The target is a protein from Aminobacterium mobile that contains a gamma-glutamylcyclotransferase AIG2-like domain. Its binding site is made mostly of strands and loops, with hydrophobic side chains lying among charged ones.

Target sequence: MIVYFAYGSNLDKEQMQNRCPSSCFLCKALLENYKLAFTRKSTKRGGGVADIVESVGSRVWGVVYQLDERELELLDKREGYDPNRKKNMEKNCYIRKELTVCMDGYERKQIMAYAYQVQEPSSSHIPPSRKYLNQIISAAEFWGIDPEYIEELKSISVSCD

Starting minibinder, 63 residues: NKNEHEVDEDDIKLIIEALKKIYKIIKEAKKKGRSLTEIEIRKIISLLNFIIYLLTGIKPKSE

Backbone model:
Amino acid sequence: MIVYFAYGSNLDKEQMQNRCPSSCFLCKALLENYKLAFTRKSTKRGGGVADIVESVGSRVWGVVYQLDERELELLDKREGYDPNRKKNMEKNCYIRKELTVCMDGYERKQIMAYAYQVQEPSSSHIPPSRKYLNQIISAAEFWGIDPEYIEELKSISVSCD
Amino acid sequence: NKNEHEVDEDDIKLIIEALKKIYKIIKEAKKKGRSLTEIEIRKIISLLNFIIYLLTGIKPKSE
């Protein structure tokens, strides 16, 4: 049983279905004491890509999916994470972590979920492209994520384009 | 001395929602007069494994 917490472009249901065809949405989820940040440049995305950084009192909204083992391997590759790498760990783009998230609509229910975090984050904000940020915003709206959080997403500084 | 998992009301709600998703998959295939696809079968297995986890507190090992 593999539970995956998505907070970036994999909030986009169509993208997630293309990447992991047998994935099942479980619920909206809240990651406490983290904040959404843009800490790594992606040439493919044309700007900063989403990350989660520890920040007491902050939170990150997302969704949890259930995956099978084959799909976890596919996600690892897409996130540039090699679970078998023991040396040169700095070559991972993201690293897979286990985090506890609160399941929305289930008052005290928490679940351990995999999430991807940038291995070597920039200390400064790297603006995402408008297109990439809009993908995240539209996906958050689709899932009915908290409107206050969506307004925070809309305030994120984007790259000039 | 709590080695036993207890199913609370949130677990029950999650199980019901997972069962509703399984039902919807099966009903759609039946409505179309076809067998379940490989993707649909894997979705059902994933949802069943989630239900088992909620009932037992034990993470099933993946195959």

The binder's first helix meets the target loop around Tyr106 and Lys109, while its second lies across target Ser22, Cys24, Leu26 and Gln66. All structures and outcomes here are computed predictions, not experimental measurements. Each variant makes replacements in the current lead, the best binder so far.

## Variant 1: D10E, L14A, L47V, F50H

Binder Asp10 touches target Tyr106 and Glu107, and Leu14 sits against Met103, Tyr106 and Lys109. Binder Leu47 meets target Cys24, and Phe50 covers Leu26 and Gln66. With all four replaced, predicted affinity worsens. No reliable binding pose emerges. Lost hydrophobic surface is a plausible cause, but no single replacement can be blamed.

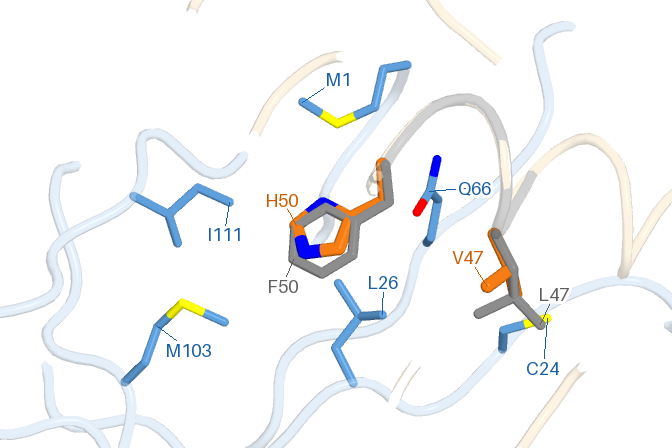
F50H and L47V overlaid on the earlier pose near target Cys24, Leu26 and Gln66, with old side chains gray, new ones orange and target residues blue. These views use one predicted model apiece and draw its polar contacts as dashes; the text goes by what most predictions agree on, which may be fewer bonds.

## Variant 2: R42A

Binder Arg42 rests on target Ser22 and forms a salt bridge with Asp68, close to the like-charged Arg70. The prediction is that alanine reduces binding. Its placement is uncertain, perhaps because a methyl group offers neither arginine's reach nor its charge.

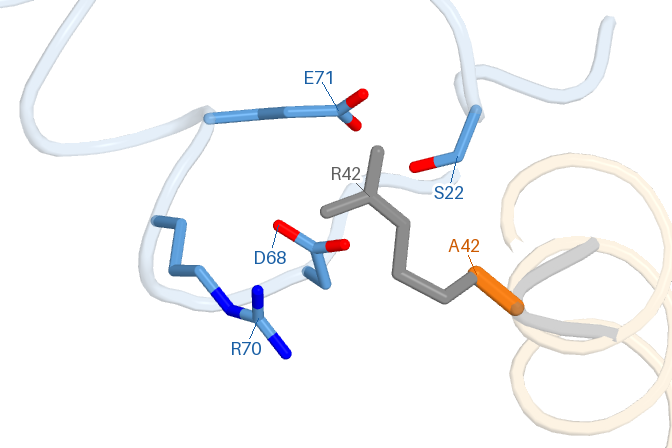
R42A overlaid on the earlier pose, near target Ser22, Asp68 and Arg70.

## Variant 3: F50M

Methionine replaces the binder ring lying against target Leu26 and Gln66. The computed verdict is an impaired binder, with no dependable pose. Both residues are hydrophobic, so phenylalanine's flat, rigid shape probably matters.

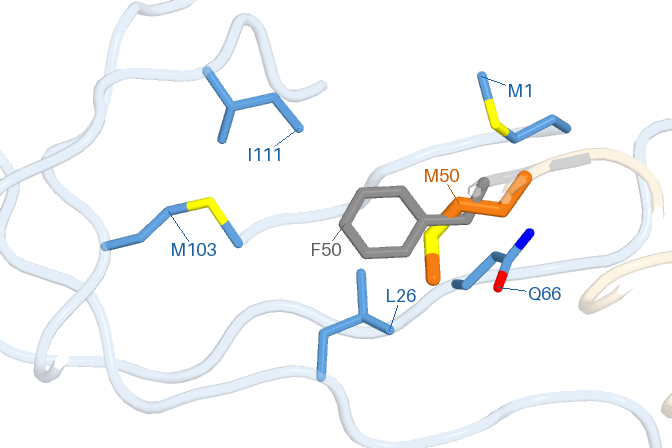
F50M beside target Met1, Leu26 and Gln66.

## Variant 4: K59R

Lys59, in the binder's tail, only grazes target Met1, Glu98 and Met112. With arginine, predicted affinity improves, and this becomes the current lead. Arg59 lies against target Met1 and hydrogen-bonds to the Met112 backbone, while binder Phe50 also gains contact with Met1. The broader guanidinium group may help seat the tail.

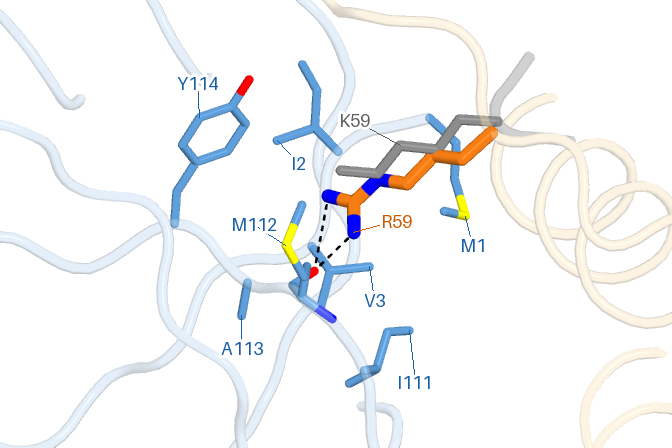
K59R beside target Met1 and Met112.

## Variant 5: L14F, K43R, L54R, E63D

Binder Leu14 nestles against the target's Tyr106 loop, and Lys43 against target Ser22 and Cys24. Binder Leu54 has no lasting partner, and the Glu63 backbone hydrogen-bonds to target Glu69. The combination is predicted to reduce binding greatly. The complex is too uncertain to interpret, though crowding at position 14 or a new charge at 54 could contribute.

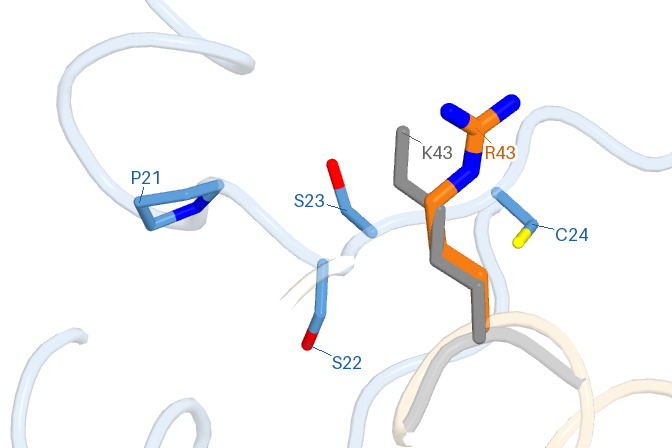
K43R overlaid on the earlier pose, near target Ser22 and Cys24.

## Variant 6: R59V

Valine replaces the arginine that engages target Met1 and the Met112 backbone. The modelled verdict is a roughly equivalent binder, so Arg59 stays. Val59 merely brushes Met1. The hydrogen bond therefore seems dispensable, and contacts alone do not explain arginine's advantage over lysine.

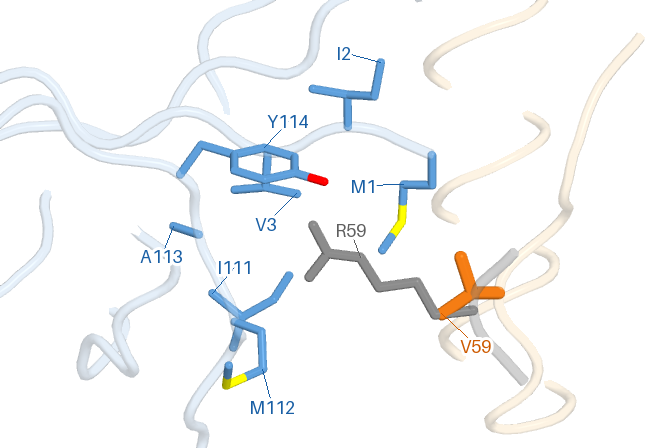
R59V beside target Met1 and Met112.

## Variant 7: R42Y

In the current lead, Arg42 touches target Ser22 and Arg70 and pairs with Asp68. With tyrosine, predicted affinity worsens sharply, and no convincing pose is found. Since both small and large neutral residues fare poorly, positive charge or flexible reach probably counts for more than bulk.

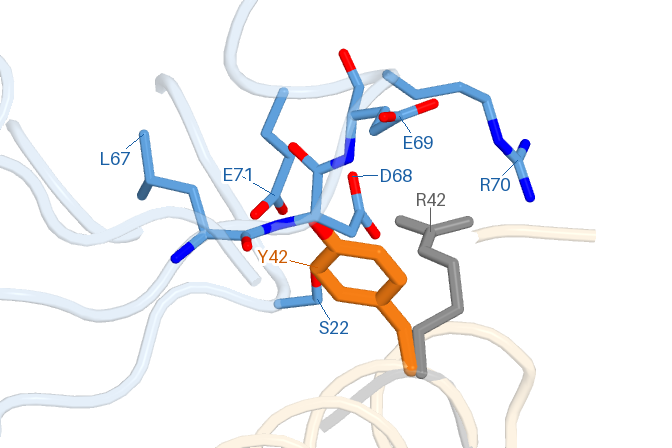
R42Y overlaid on the earlier pose, near target Ser22, Asp68 and Arg70.

## Variant 8: F50Y

This replacement adds a hydroxyl to the binder ring touching target Met1 and Leu26. The prediction is reduced binding. The new contacts are uncertain, but a polar group may be costly to bury among these hydrophobic neighbours.

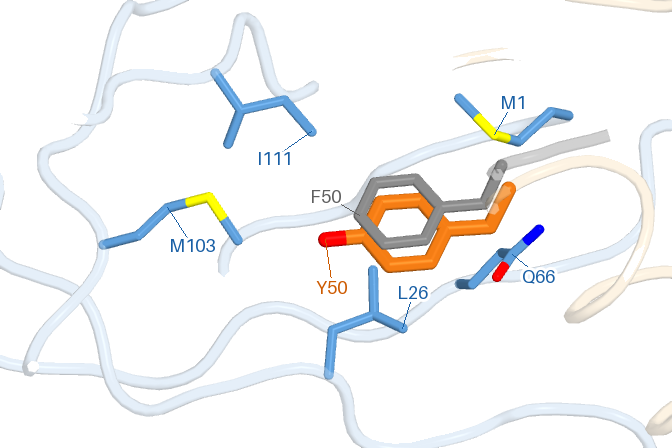
F50Y beside target Met1, Leu26 and Ile111.

## Variant 9: L47F, R59A, P60L, S62A

Binder Leu47 touches target Cys24. In the tail, Arg59 engages target Met1 and Met112, Pro60 grazes Met1, and Ser62 meets Ile2. The computed verdict is an impaired binder. Phe47 now also reaches target Leu26, Leu60 makes a backbone hydrogen bond with Met1, and Ala62 meets Glu69, but Ala59 has no steady partner. New contacts need not mean improvement, and these do not identify the cause.

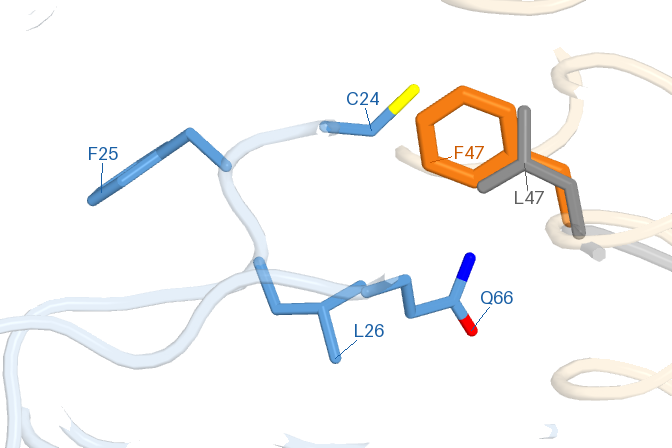
L47F beside target Cys24 and Leu26.

## Variant 10: L14V, L47F, R59E, E63Q

Binder Leu14 contacts the target's Tyr106 loop, Leu47 its Cys24, Arg59 its Met1 and Met112, and Glu63 its Glu69. Predicted affinity worsens greatly, leaving no trustworthy pose. Valine's shorter reach and the charge reversal at 59 are both suspects, but their effects cannot be separated.

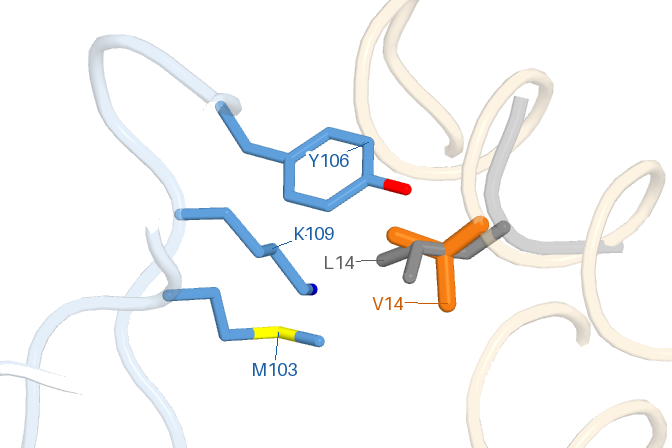
L14V beside target Met103, Tyr106 and Lys109.

## Variant 11: D10L

Binder Asp10 lies against target Tyr106 and Lys109. Leucine is predicted to reduce binding. It touches target Asp104 and Arg108 instead, while binder Lys13 loses Tyr106 and binder Leu14 loses both Tyr106 and Lys109. The small acidic residue may keep the first helix aligned with this loop.

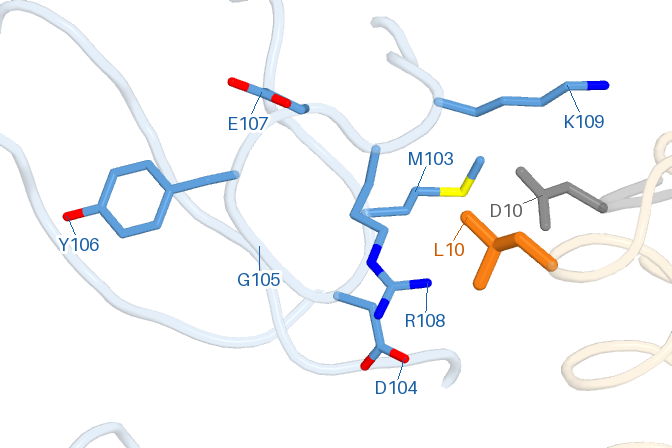
D10L beside target Asp104, Tyr106, Arg108 and Lys109.

## Variant 12: S46L

Ser46, in the binder's second helix, touches target Gln66 and hydrogen-bonds to it through the binder backbone. The modelled verdict on leucine is a greatly improved binder, which becomes the current lead. Leu46 keeps that bond and extends to target Leu67 and Asp68. Binder Phe50 gains packing with target Gln66, as does Arg59 with Met112, although Ile39 loses Ser22. Leucine probably fills space that serine leaves empty, and it also suits a helix better.

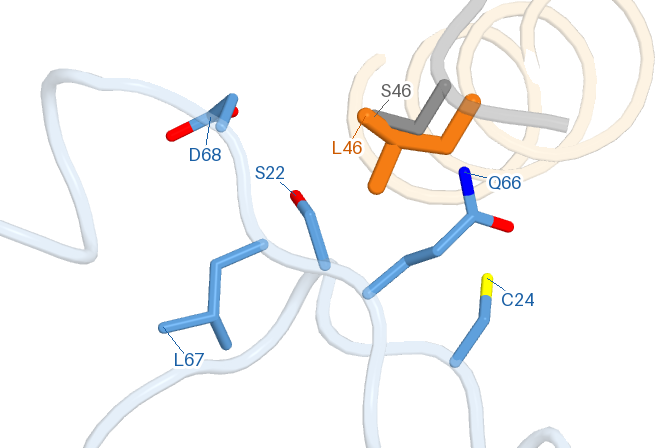
S46L beside target Gln66, Leu67 and Asp68.

## Variant 13: F50S

Binder Phe50 now spans target Met1, Leu26 and Gln66. With serine, predicted affinity falls steeply. Ser50 retains only Met1. Despite some gains elsewhere, binder Arg42 loses its salt bridge, Leu46 its hydrogen bond, and Leu47 its contact with target Cys24. The ring appears to help position the whole second helix.

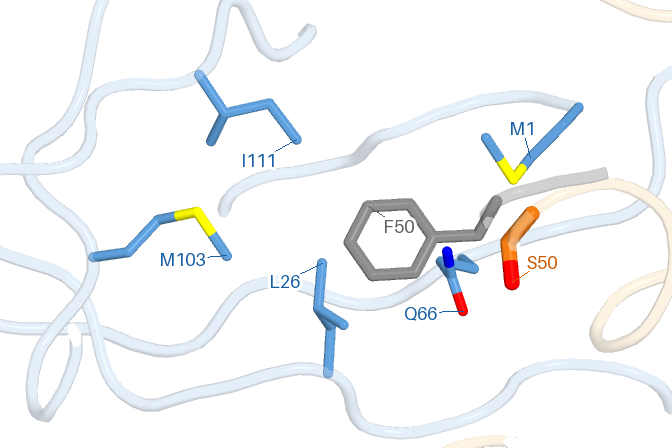
F50S beside target Met1, Leu26 and Gln66.

## Variant 14: E63Q

The binder's terminal Glu63 only skims target Glu69. Neutralizing its side chain is predicted to do little to binding, and the current lead stands. Gln63 brushes target Asp68 and Glu69, probably too loosely for the charge to matter.

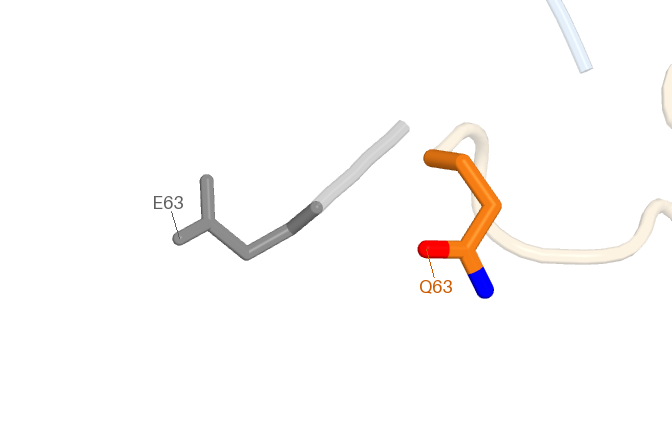
E63Q with the old binder overlaid on the new pose and no target residue near enough to draw.

## Variant 15: K2I, K21M, P60V, S62T

Binder Lys2 has no steady partner, and Lys21 hydrogen-bonds to the target's Phe25 backbone. Binder Pro60 packs and backbone-bonds with target Met1, while Ser62 meets target Ile2. The computed verdict is a roughly equivalent binder, and none is kept. Position 2 stays free, Met21 and Thr62 make only glancing contacts, and Val60 preserves the backbone bond. These side chains may contribute little, or their effects may cancel.

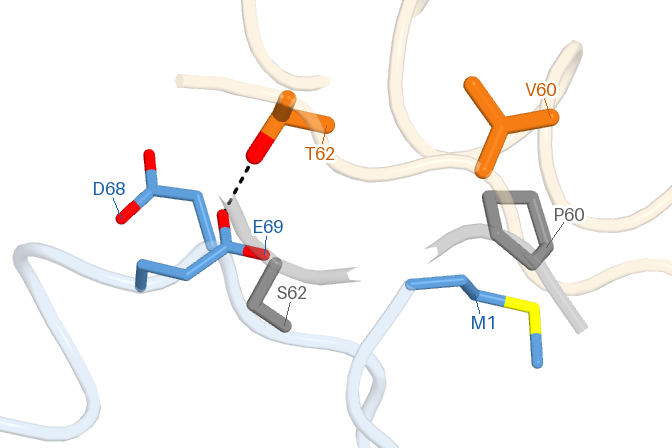
S62T and P60V near target Met1, Asp68 and Glu69, with the old binder overlaid on the new pose.

## Variant 16: D8T, E17D, A18V, E63Q

Binder Asp8 and Ala18 make no lasting target contact, while Glu17 grazes target Tyr106 and Glu63 grazes Glu69. Predicted affinity improves, and all four enter the current lead. Asp17 packs against target Tyr106 and hydrogen-bonds to it; the other three have no steady partners. Binder Asp10 and Lys13 gain hydrogen bonds to the target backbone at Arg108 and Gly105, and binder Lys21 shifts from Phe25 to Leu26. Meanwhile, binder Arg42 loses its salt bridge and Phe50 loses Gln66. A closer fit to the Tyr106 loop may explain the gain, though Asp17 is not tested alone.

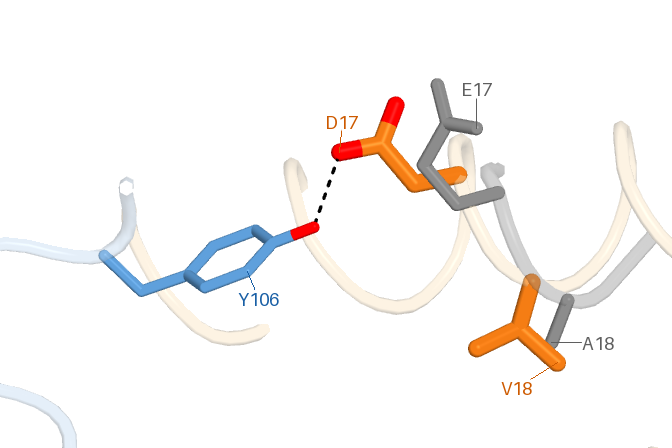
E17D and A18V beside target Tyr106.

## Variant 17: L14I, K43R, L47F, F50Y

Binder Leu14 meets the target's Tyr106 loop, Lys43 its Ser22 and Cys24, Leu47 its Cys24, and Phe50 its Met1, Leu26 and Ile111. The set is predicted to reduce binding. Each position keeps its partners, with Arg43 adding hydrogen bonds to the target's Pro21 and Ser23 backbones and Tyr50 reaching Met103. However, binder Asp17, Leu46 and Arg59 lose packing with target Tyr106, Asp68 and Met112, respectively. Added bulk may disturb the fit, consistent with the earlier result for F50Y alone.

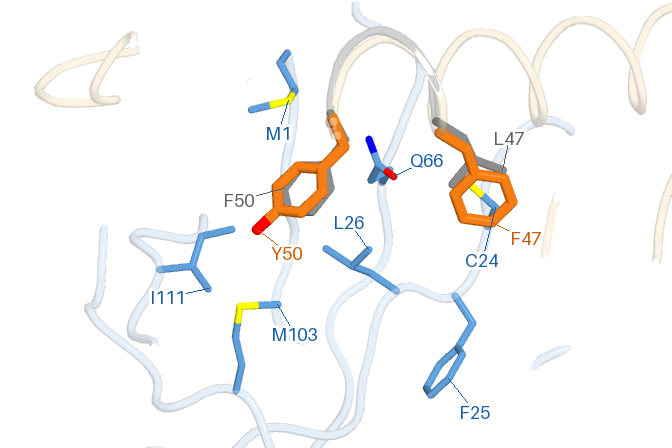
F50Y and L47F beside target Met1, Cys24, Leu26 and Met103.

## What the predictions favor

The best design is variant 16, carrying D8T, E17D, A18V, S46L, K59R and E63Q. It is predicted to bind far better than the start, with a confidently modelled interface.

Final sequence: NKNEHEVTEDDIKLIIDVLKKIYKIIKEAKKKGRSLTEIEIRKIILLLNFIIYLLTGIRPKSQ

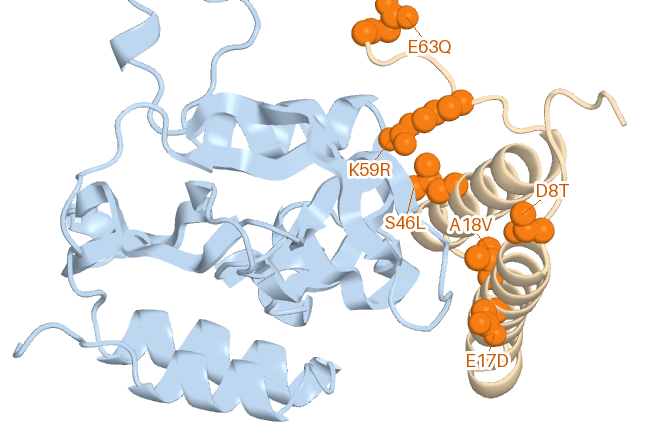
The final complex, with the target pale blue, the binder pale orange and side chains that differ from the start as orange spheres.

The predictions favor a hydrophobic center on the binder's second helix: Leu46 against target Gln66 through Asp68, and Phe50 against target Met1, Leu26 and Ile111. Arginine is preferred at binder position 42, although its salt bridge is absent from the final model and cannot be the whole explanation.

On the first helix, they favor small acidic residues at 10 and, less certainly, 17, hydrogen-bonding to the target's Tyr106 loop while Leu14 packs against it. Binder Leu14, Lys43 and Leu47 are reasonable to retain, but are only ever replaced in groups. The tail is more tolerant, accepting arginine or valine at 59 and glutamate or glutamine at 63.

The predictions argue against leucine at 10, alanine or tyrosine at 42, and any trade of Phe50 for a smaller, more flexible or more polar side chain.